Changes to an Antibody Fv Against a Thermodesulfobacteriota Cytotoxin

Target, a cytotoxin from Thermodesulfobacteriota: MKHRFTRRFEKAYARLPEDVKGLFDKKLNQFLQNPWYPSFRTKRIRSTGNVWEARLTKKYRFTFEINQDVIIFRNIGSHDIIDGEKD
Starting design, an antibody Fv with VH followed by VL: VH: EVQLVESGGGLVQPGGSLRLSCAASGFTISNYAIHWVRQSPGKGLEWVARIKSNSGSTRYADSVKGRFTISADTSKNTAYLQMNSLRAEDTAIYYCSRSTELNPRVFYYWGQGTLVTVSS VL: DIQMTQSPILLSASVGDRVTITCRASQDIDYRLAWYQQRTNGSPRLLIYSADNLQSGVPSRFSGSRSGTDFTLTISSLQPEDEADYYCQQAYDELLTFGAGTKVEIK

In silico complex, binder last:
Amino acid sequence: MKHRFTRRFEKAYARLPEDVKGLFDKKLNQFLQNPWYPSFRTKRIRSTGNVWEARLTKKYRFTFEINQDVIIFRNIGSHDIIDGEKD
Amino acid sequence: EVQLVESGGGLVQPGGSLRLSCAASGFTISNYAIHWVRQSPGKGLEWVARIKSNSGSTRYADSVKGRFTISADTSKNTAYLQMNSLRAEDTAIYYCSRSTELNPRVFYYWGQGTLVTVSS
Amino acid sequence: DIQMTQSPILLSASVGDRVTITCRASQDIDYRLAWYQQRTNGSPRLLIYSADNLQSGVPSRFSGSRSGTDFTLTISSLQPEDEADYYCQQAYDELLTFGAGTKVEIK
């Protein structure tokens, strides 16, 4: 699928540990081919219309939305980023 | 540790050919875009080409299009720049560099460079 | 082509000084601007990307900012190891272009 990174995502990514950045980079192509692959544990964030979360590690998540077959990456970080999407 | 090591530079006559190699370690090149950037006293830093080996997508600067070919061998974790029909203005230090899908036009890591001299 | 105009071309300063280098883009490039350091006989090294994001391993005395098409690299307290050439680069267009460079010398 086509994709885009928001500026919020870019700033959040920049603050990640280097090993977590590397892991996201490694997993990105697999995610774009199939966002629903089981290891990502992709699910819709309740109280949002179209925002999804995916798991990178036990600690780290990222959020995205899909608009006209484009994945828009919204945020990445600890599980606390999920609460930031609900408002 | 991320490392990029260029090789294959040297002295060549105009119209000749060289193949540059960029050996990567500390990461898998299929997860990143790999670029060649050259530096000369007359033109400074100049982007040359890039490859995204996950898609096979390539792009070239107009000054080298049709003469240079960028490629990758993921089994060797190595990118290449095949340079044909070399001209005096291609004389430069050639660097390989890594970017990401996140910032595909930003050069995060650079090798030490390899010198290409095109002279009679 | 997007032209990147750096100033000054040469800057001479003392250890501890605050140093400012500017780069102007010939058109709007949003925040898509990177800064590189190149020491004598060295390769370029990424300092700042996306105008103001500090690359991992770069000292916090380096910072970047944007005002429209004007971009600034600041070294808050110049150190001897900061003597180098500095380049800006637009990351907006696929035809990537660099500034001509700024040489920073220690007095």

The antibody meets the target mainly on its helices, around R7, F9, E10, Y13, E18, D25 and N29, with F5 on a neighboring strand. This surface mixes greasy rings with charged residues of both signs. In the starting design, L102 of VH lies among target F5, F9, E10 and Y13, while Y32 of VH meets D25 and N54 of VH hydrogen-bonds to N29. On the VL side, Y31 and R32 engage E10, D52 pairs with R7 and K11, and S56 reaches E18. Residues are numbered sequentially along each chain, not by an antibody scheme.

Both the complexes and the binding outcomes below come from computer modeling; nothing here was measured. Each design is compared with the running best, the strongest predicted design up to that point.

1. What does VH N31->Q do in CDR-H1? In the starting design, N31 only grazes target D25, K26 and N29. The change keeps the amide group and lengthens the side chain. Prediction: the design is predicted to bind more weakly, so N31 stays. The model does not place Q31 reliably. The old contacts were too slight to explain the drop; the longer side chain may simply fit less well.

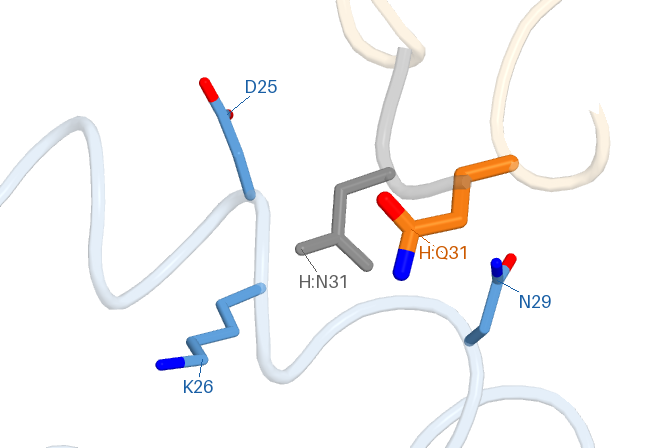
Close-up of VH N31->Q, with the old side chain gray, the new one orange, and target residues D25, K26 and N29 blue. Here and below, any dashes link polar atoms that lie close in one sampled model; the description keeps to bonds found in a majority of the models.

2. How does VH L102->D fare in CDR-H3? L102 sits against target F5, F9, E10 and Y13, a largely aromatic patch with one acidic member. Aspartate is smaller and negatively charged. Prediction: predicted affinity decreases, and the running best keeps L102. No dependable position emerges for D102. A likely reason is that a charged group is poorly suited to greasy rings, with the acidic E10 close by.

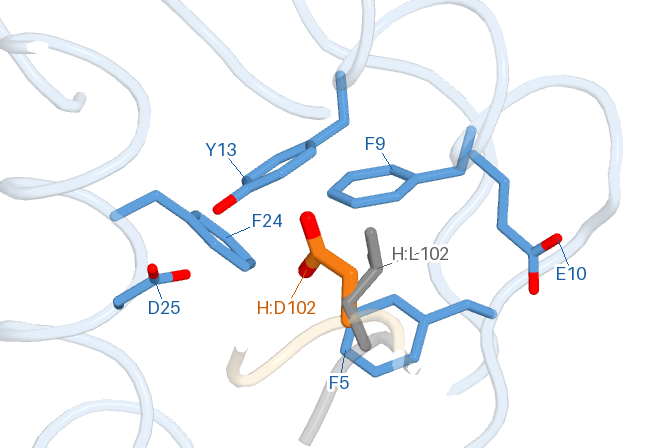
Close-up of VH L102->D, the variant laid onto the earlier design's pose, with target residues F5, F9, E10, Y13, F24 and D25.

3. Can a tyrosine stand in for the aspartate at VL 52, in CDR-L2? D52 forms salt bridges with target R7 and K11, and D52->Y swaps its negative charge for a neutral aromatic ring. Prediction: the design comes out behind, and D52 is retained. The model is unsure where Y52 goes. Losing the charge that pairs with two basic target residues probably accounts for the result.

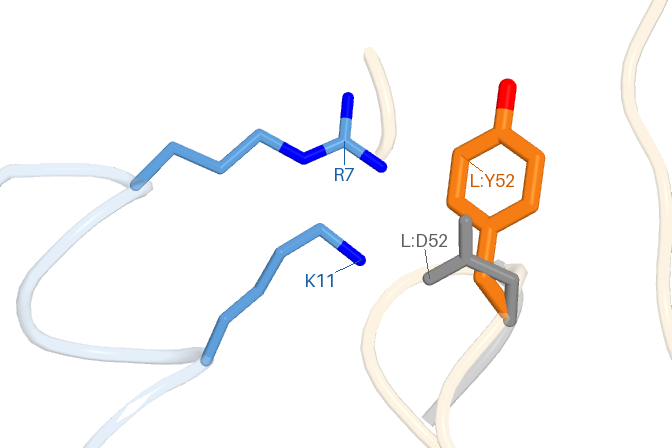
Close-up of VL D52->Y, the variant laid onto the earlier design's pose, with target residues R7 and K11.

4. What if VH 31 in CDR-H1 carries a positive charge? The change is N31->R, at the position where asparagine lightly touches target D25, K26 and N29. An acidic and a basic residue are both within reach. Prediction: the change is predicted to impair binding, so N31 remains. R31 has no reliable modeled placement, and the contacts do not settle why. As with glutamine, the greater length may be hard to fit.

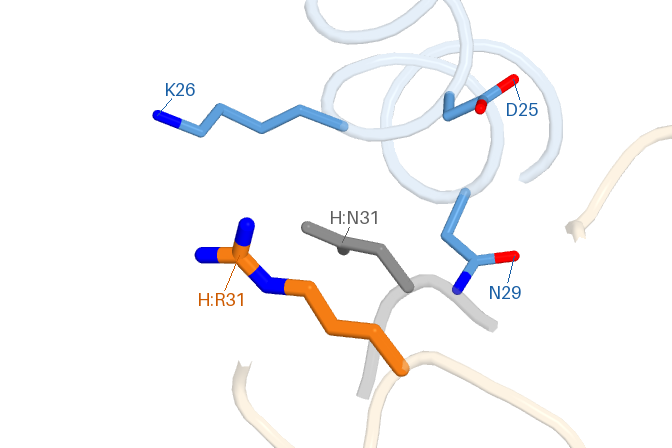
Close-up of VH N31->R, with target residues D25, K26 and N29.

5. What does VH T100->R bring to CDR-H3? T100 has only a glancing contact with target D25. Arginine is far longer and positively charged. Prediction: the design is predicted to bind more tightly and becomes the running best, carrying R100 forward. R100 forms salt bridges with target E18 and D25, hydrogen-bonds to Y13, and lies against Y13, K21 and D25. The gain plausibly comes from placing a positive charge between two acidic residues, despite K21 nearby.

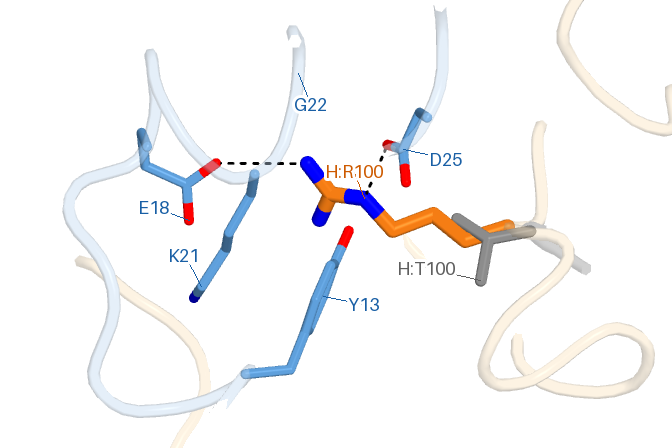
Close-up of VH T100->R, with target residues Y13, E18, K21, G22 and D25.

6. With R100 in place, what does VH L102->V do? The leucine still rests on target F5, F9, E10 and Y13. Valine is also greasy, but shorter and branched closer to the backbone. Prediction: the design outperforms the running best in silico by a large margin, and V102 is carried forward. V102 keeps those contacts and adds F24. Elsewhere, VH N31 now lies against K26 and VH N103 against E10, while VH E101 loses its packing with H3 and VL N53 its hydrogen bond to K11. A smaller greasy side chain may suit this patch better.

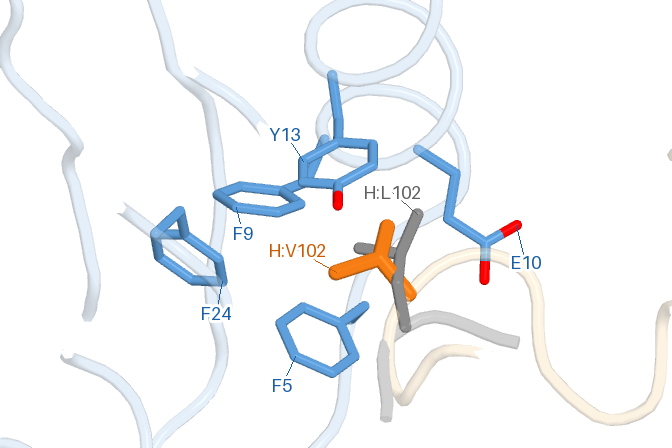
Close-up of VH L102->V, with target residues F5, F9, E10, Y13 and F24.

7. Is the arginine at VL 32, in CDR-L1, replaceable by tyrosine? R32 makes a salt bridge with target E10; R32->Y gives up the charge for an aromatic ring. Prediction: predicted affinity decreases, and R32 stays. Y32 in VL has only a faint contact with E10. VL D30 gains a salt bridge with R7, yet this does not make up the difference. The lost charge pairing is the probable cause.

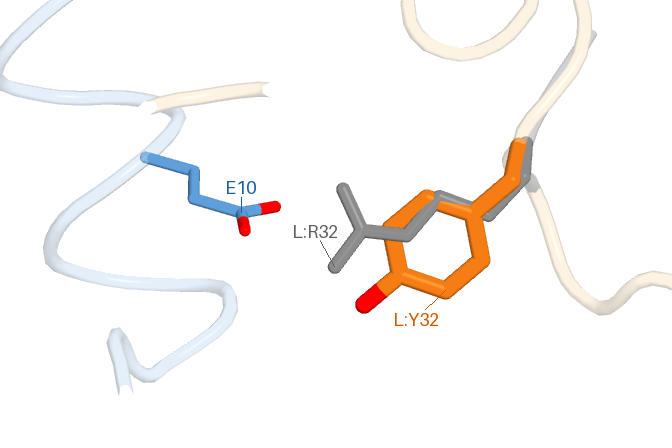
Close-up of VL R32->Y, with target residue E10.

8. What follows from VH E101->S in CDR-H3? In the running best, E101 hydrogen-bonds to target H3 and rests on F5 and L28. Serine is small, polar and uncharged. Prediction: the design is predicted to bind more weakly, so E101 is kept. S101 turns to D25 instead, with a hydrogen bond and close packing, but the E101 contacts are gone and VH N103 no longer touches E10. The new contacts seem not to repay the lost ones.

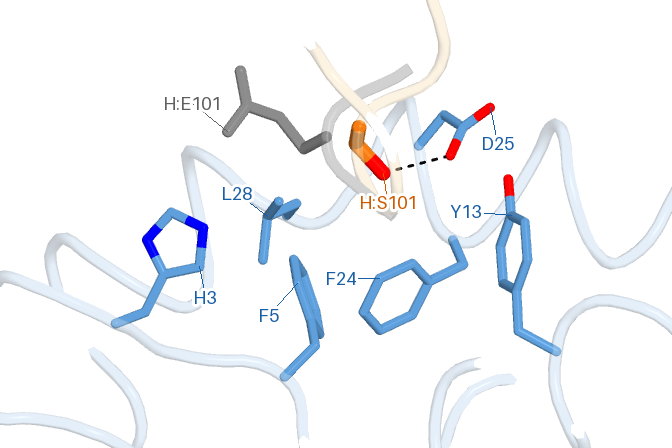
Close-up of VH E101->S, with target residues H3, F5, Y13, F24, D25 and L28.

9. Does the hydroxyl of VL Y49 matter? This framework residue lies against target A14, and Y49->F removes only the hydroxyl. Prediction: binding is predicted to be about the same, and the running best keeps Y49. F49 holds the same contact with A14. The aromatic ring probably does the work here, with the hydroxyl contributing little.

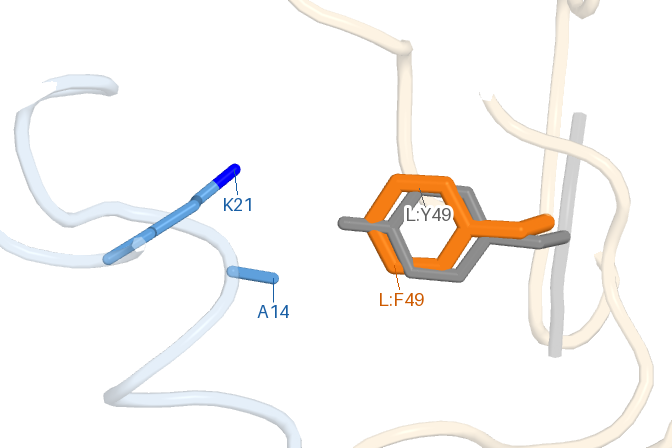
Close-up of VL Y49->F, with target residues A14 and K21.

10. What happens when VL R32->Y/Y49->F are made together? R32 holds its salt bridge with target E10, and Y49 rests on A14. Prediction: the pair underperforms in silico by a wide margin, and neither change is adopted. Y32 in VL just skims E10, while F49 stays on A14. VL S50 gains a hydrogen bond to E10 and VL N53 touches A14, but VH V102 and N103 lose contact with E10, and VH N31 with K26. Losing the arginine's charge likely hurts again, though the contacts do not show why the pair falls so far.

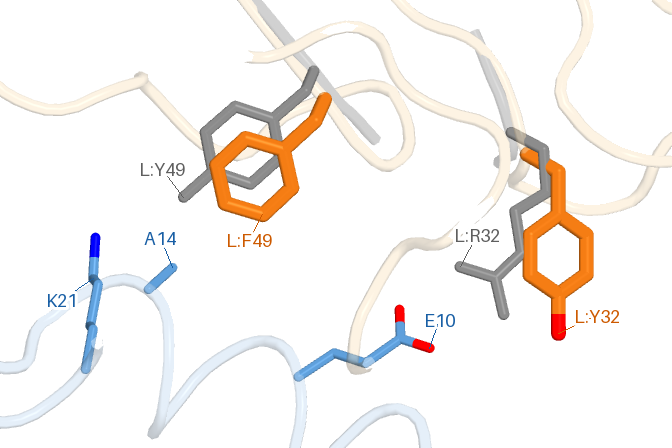
Close-up of VL R32->Y/Y49->F, with target residues E10, A14 and K21.

11. Could a positive charge serve at VH 103, in CDR-H3? N103 lies against target E10, an acidic residue, and the change is N103->R. Prediction: the design comes out far behind, and N103 remains. R103 ends up near target K21, which has the same charge, and no contact with E10 is seen. Repulsion between the two positive groups is a reasonable explanation.

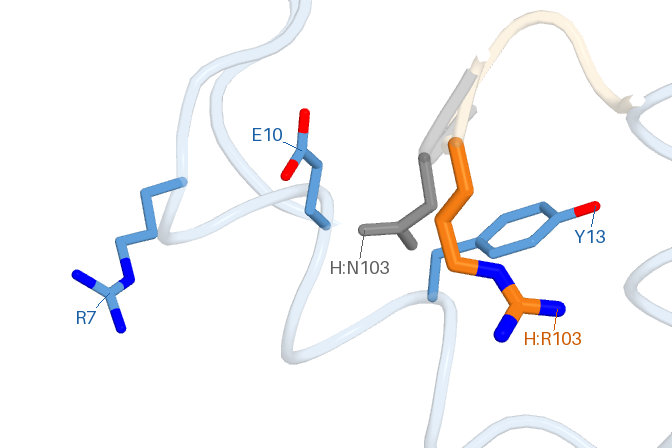
Close-up of VH N103->R, with target residues R7, E10 and Y13.

12. What does a large aromatic ring do at VH 102? V102->F puts phenylalanine where valine meets target F5, F9, E10, Y13 and F24. Prediction: the change is predicted to impair binding severely, so V102 stays. F102 still reaches F5, F9, E10 and Y13, but not F24. VL N53 and S56 gain contacts with A14 and E18, while VH Y32 loses D25 entirely and VH N31 loses K26. The ring may be too bulky for the space valine fills.

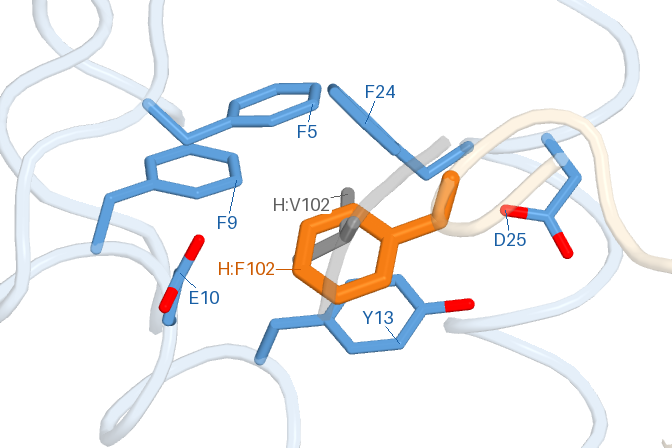
Close-up of VH V102->F, with target residues F5, F9, E10, Y13, F24 and D25.

13. How do VH N103->F and VL R32->Y behave together? N103 lies against target E10, and R32 forms a salt bridge with that same residue. Prediction: predicted affinity decreases, and both original residues are kept. F103 touches E10 and also Y13, but Y32 in VL finds no stable partner on the target, even as VL D30 pairs with R7. Loss of the arginine's charge may outweigh whatever the phenylalanine adds; the pair alone cannot separate the two effects.

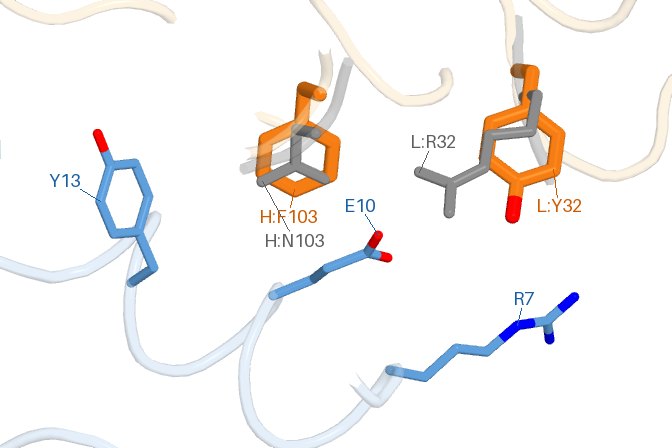
Close-up of VH N103->F and VL R32->Y, with target residues R7, E10 and Y13.

14. Is a greasy side chain enough at VH 32, in CDR-H1? Y32 hydrogen-bonds to target D25 and lies against it; Y32->L removes both the ring and the hydroxyl. Prediction: the design is predicted to bind much more weakly, and Y32 stays. L32 settles on nothing in the target, and the VH N31 contact with K26 and the N103 contact with E10 also vanish. Leucine has no polar group to offer the charged D25, a likely part of the loss.

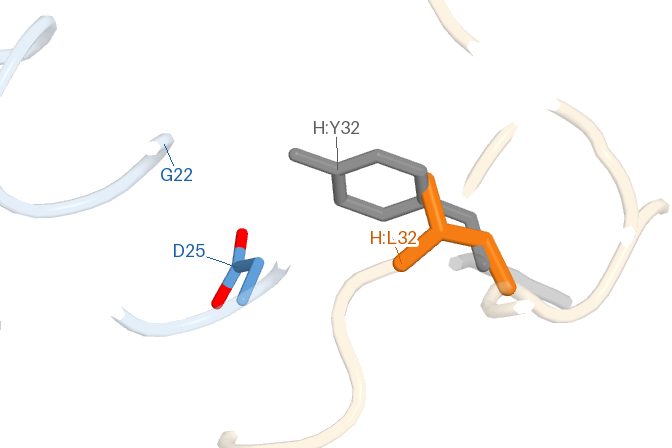
Close-up of VH Y32->L, with target residues G22 and D25.

15. What if VH E101->S/N103->F are combined? E101 hydrogen-bonds to target H3 and rests on F5 and L28, while N103 lies against E10. Prediction: the pair comes out ahead, and both changes join the running best. S101 hydrogen-bonds to D25 through its backbone and its side chain, and F103 covers E10 and Y13. VH Y32 loses its hydrogen bond to D25. Since E101->S alone fell behind, F103 appears to help once S101 is present, perhaps through its aromatic contact with Y13.

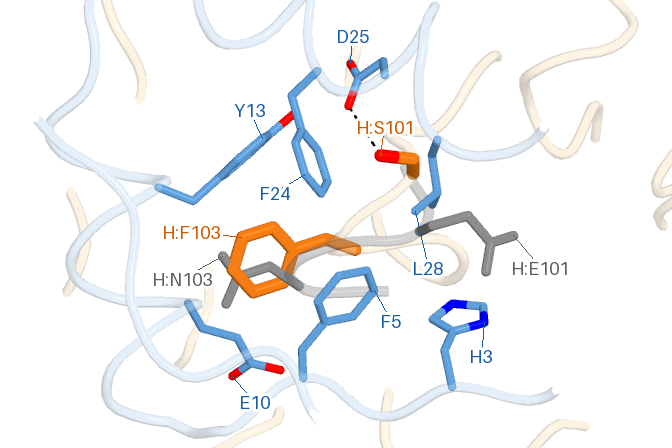
Close-up of VH E101->S/N103->F, with target residues H3, F5, E10, Y13, F24, D25 and L28.

16. What do VH N31->S and VL R32->Y do together? N31 again only brushes target D25, K26 and N29, and R32 forms its salt bridge with E10. Prediction: the design underperforms in silico, so the running best is unchanged. S31 keeps the same light contacts. Y32 in VL now hydrogen-bonds to E10 and lies against it, and VL D30 pairs with R7, but VL Y31 shifts its packing from E10 to K11. A neutral tyrosine still cannot replace the arginine's charge, which may be why the pair falls short; the share due to S31 is unknown.

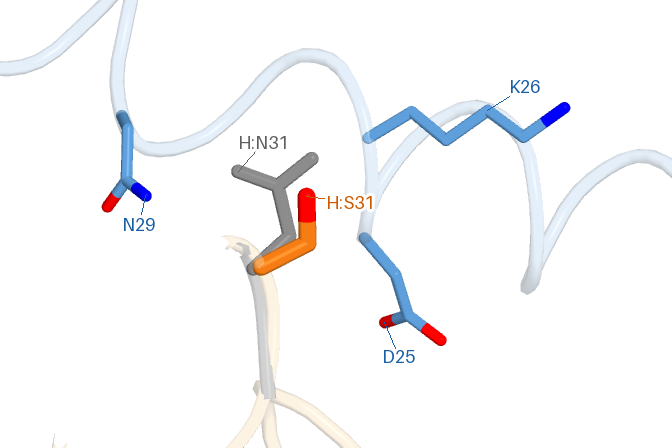
Close-up of VH N31->S, with target residues D25, K26 and N29.

The overall best is the design carrying VH T100->R, E101->S, L102->V and N103->F, with VL unchanged. It is predicted to bind far more tightly than the starting design.

Final design, VH followed by VL: VH: EVQLVESGGGLVQPGGSLRLSCAASGFTISNYAIHWVRQSPGKGLEWVARIKSNSGSTRYADSVKGRFTISADTSKNTAYLQMNSLRAEDTAIYYCSRSRSVFPRVFYYWGQGTLVTVSS VL: DIQMTQSPILLSASVGDRVTITCRASQDIDYRLAWYQQRTNGSPRLLIYSADNLQSGVPSRFSGSRSGTDFTLTISSLQPEDEADYYCQQAYDELLTFGAGTKVEIK

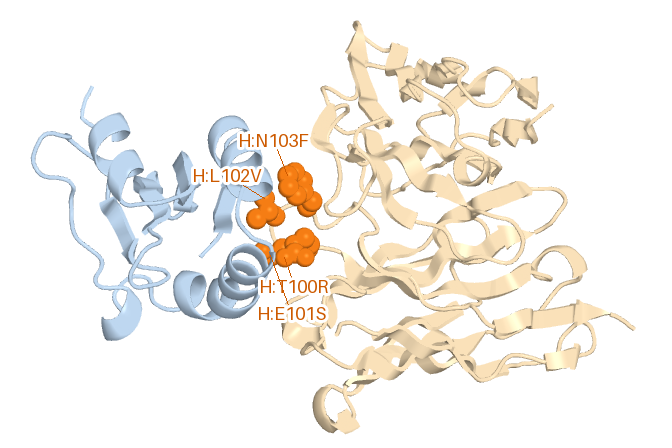
The whole final complex, with the target pale blue, the binder pale orange, and the side chains that differ from the start shown as orange spheres.

What does this target want from a binder? The predictions favor a CDR-H3 that combines charge, compact grease and an aromatic ring. At VH 100, a long, positive arginine suits the acidic E18 and D25. At VH 102, a small greasy valine suits the ring-lined patch of F5, F9, Y13 and F24; leucine is predicted to be weaker, and aspartate and phenylalanine both lost ground. At VH 101 and 103, serine and phenylalanine are favored as a pair: serine alone lost ground, and phenylalanine was never tried alone. Arginine at 103 is best avoided, with K21 close by.

In CDR-H1, tyrosine is favored over leucine at VH 32, beside D25. Asparagine is the safer choice at VH 31, since glutamine and arginine both fell behind, while serine was tested only alongside another change.

On VL, position 32 calls for a positive charge facing E10: every design with tyrosine there fell behind, although most carried a second change. An acidic residue is favored at VL 52, based on one swap in the starting design, though its salt bridges are absent from the final model's main contacts. An aromatic ring suits VL 49, with or without the hydroxyl. Overall, the predictions favor matching charges to their opposites and keeping bulk and charge out of the greasy patch.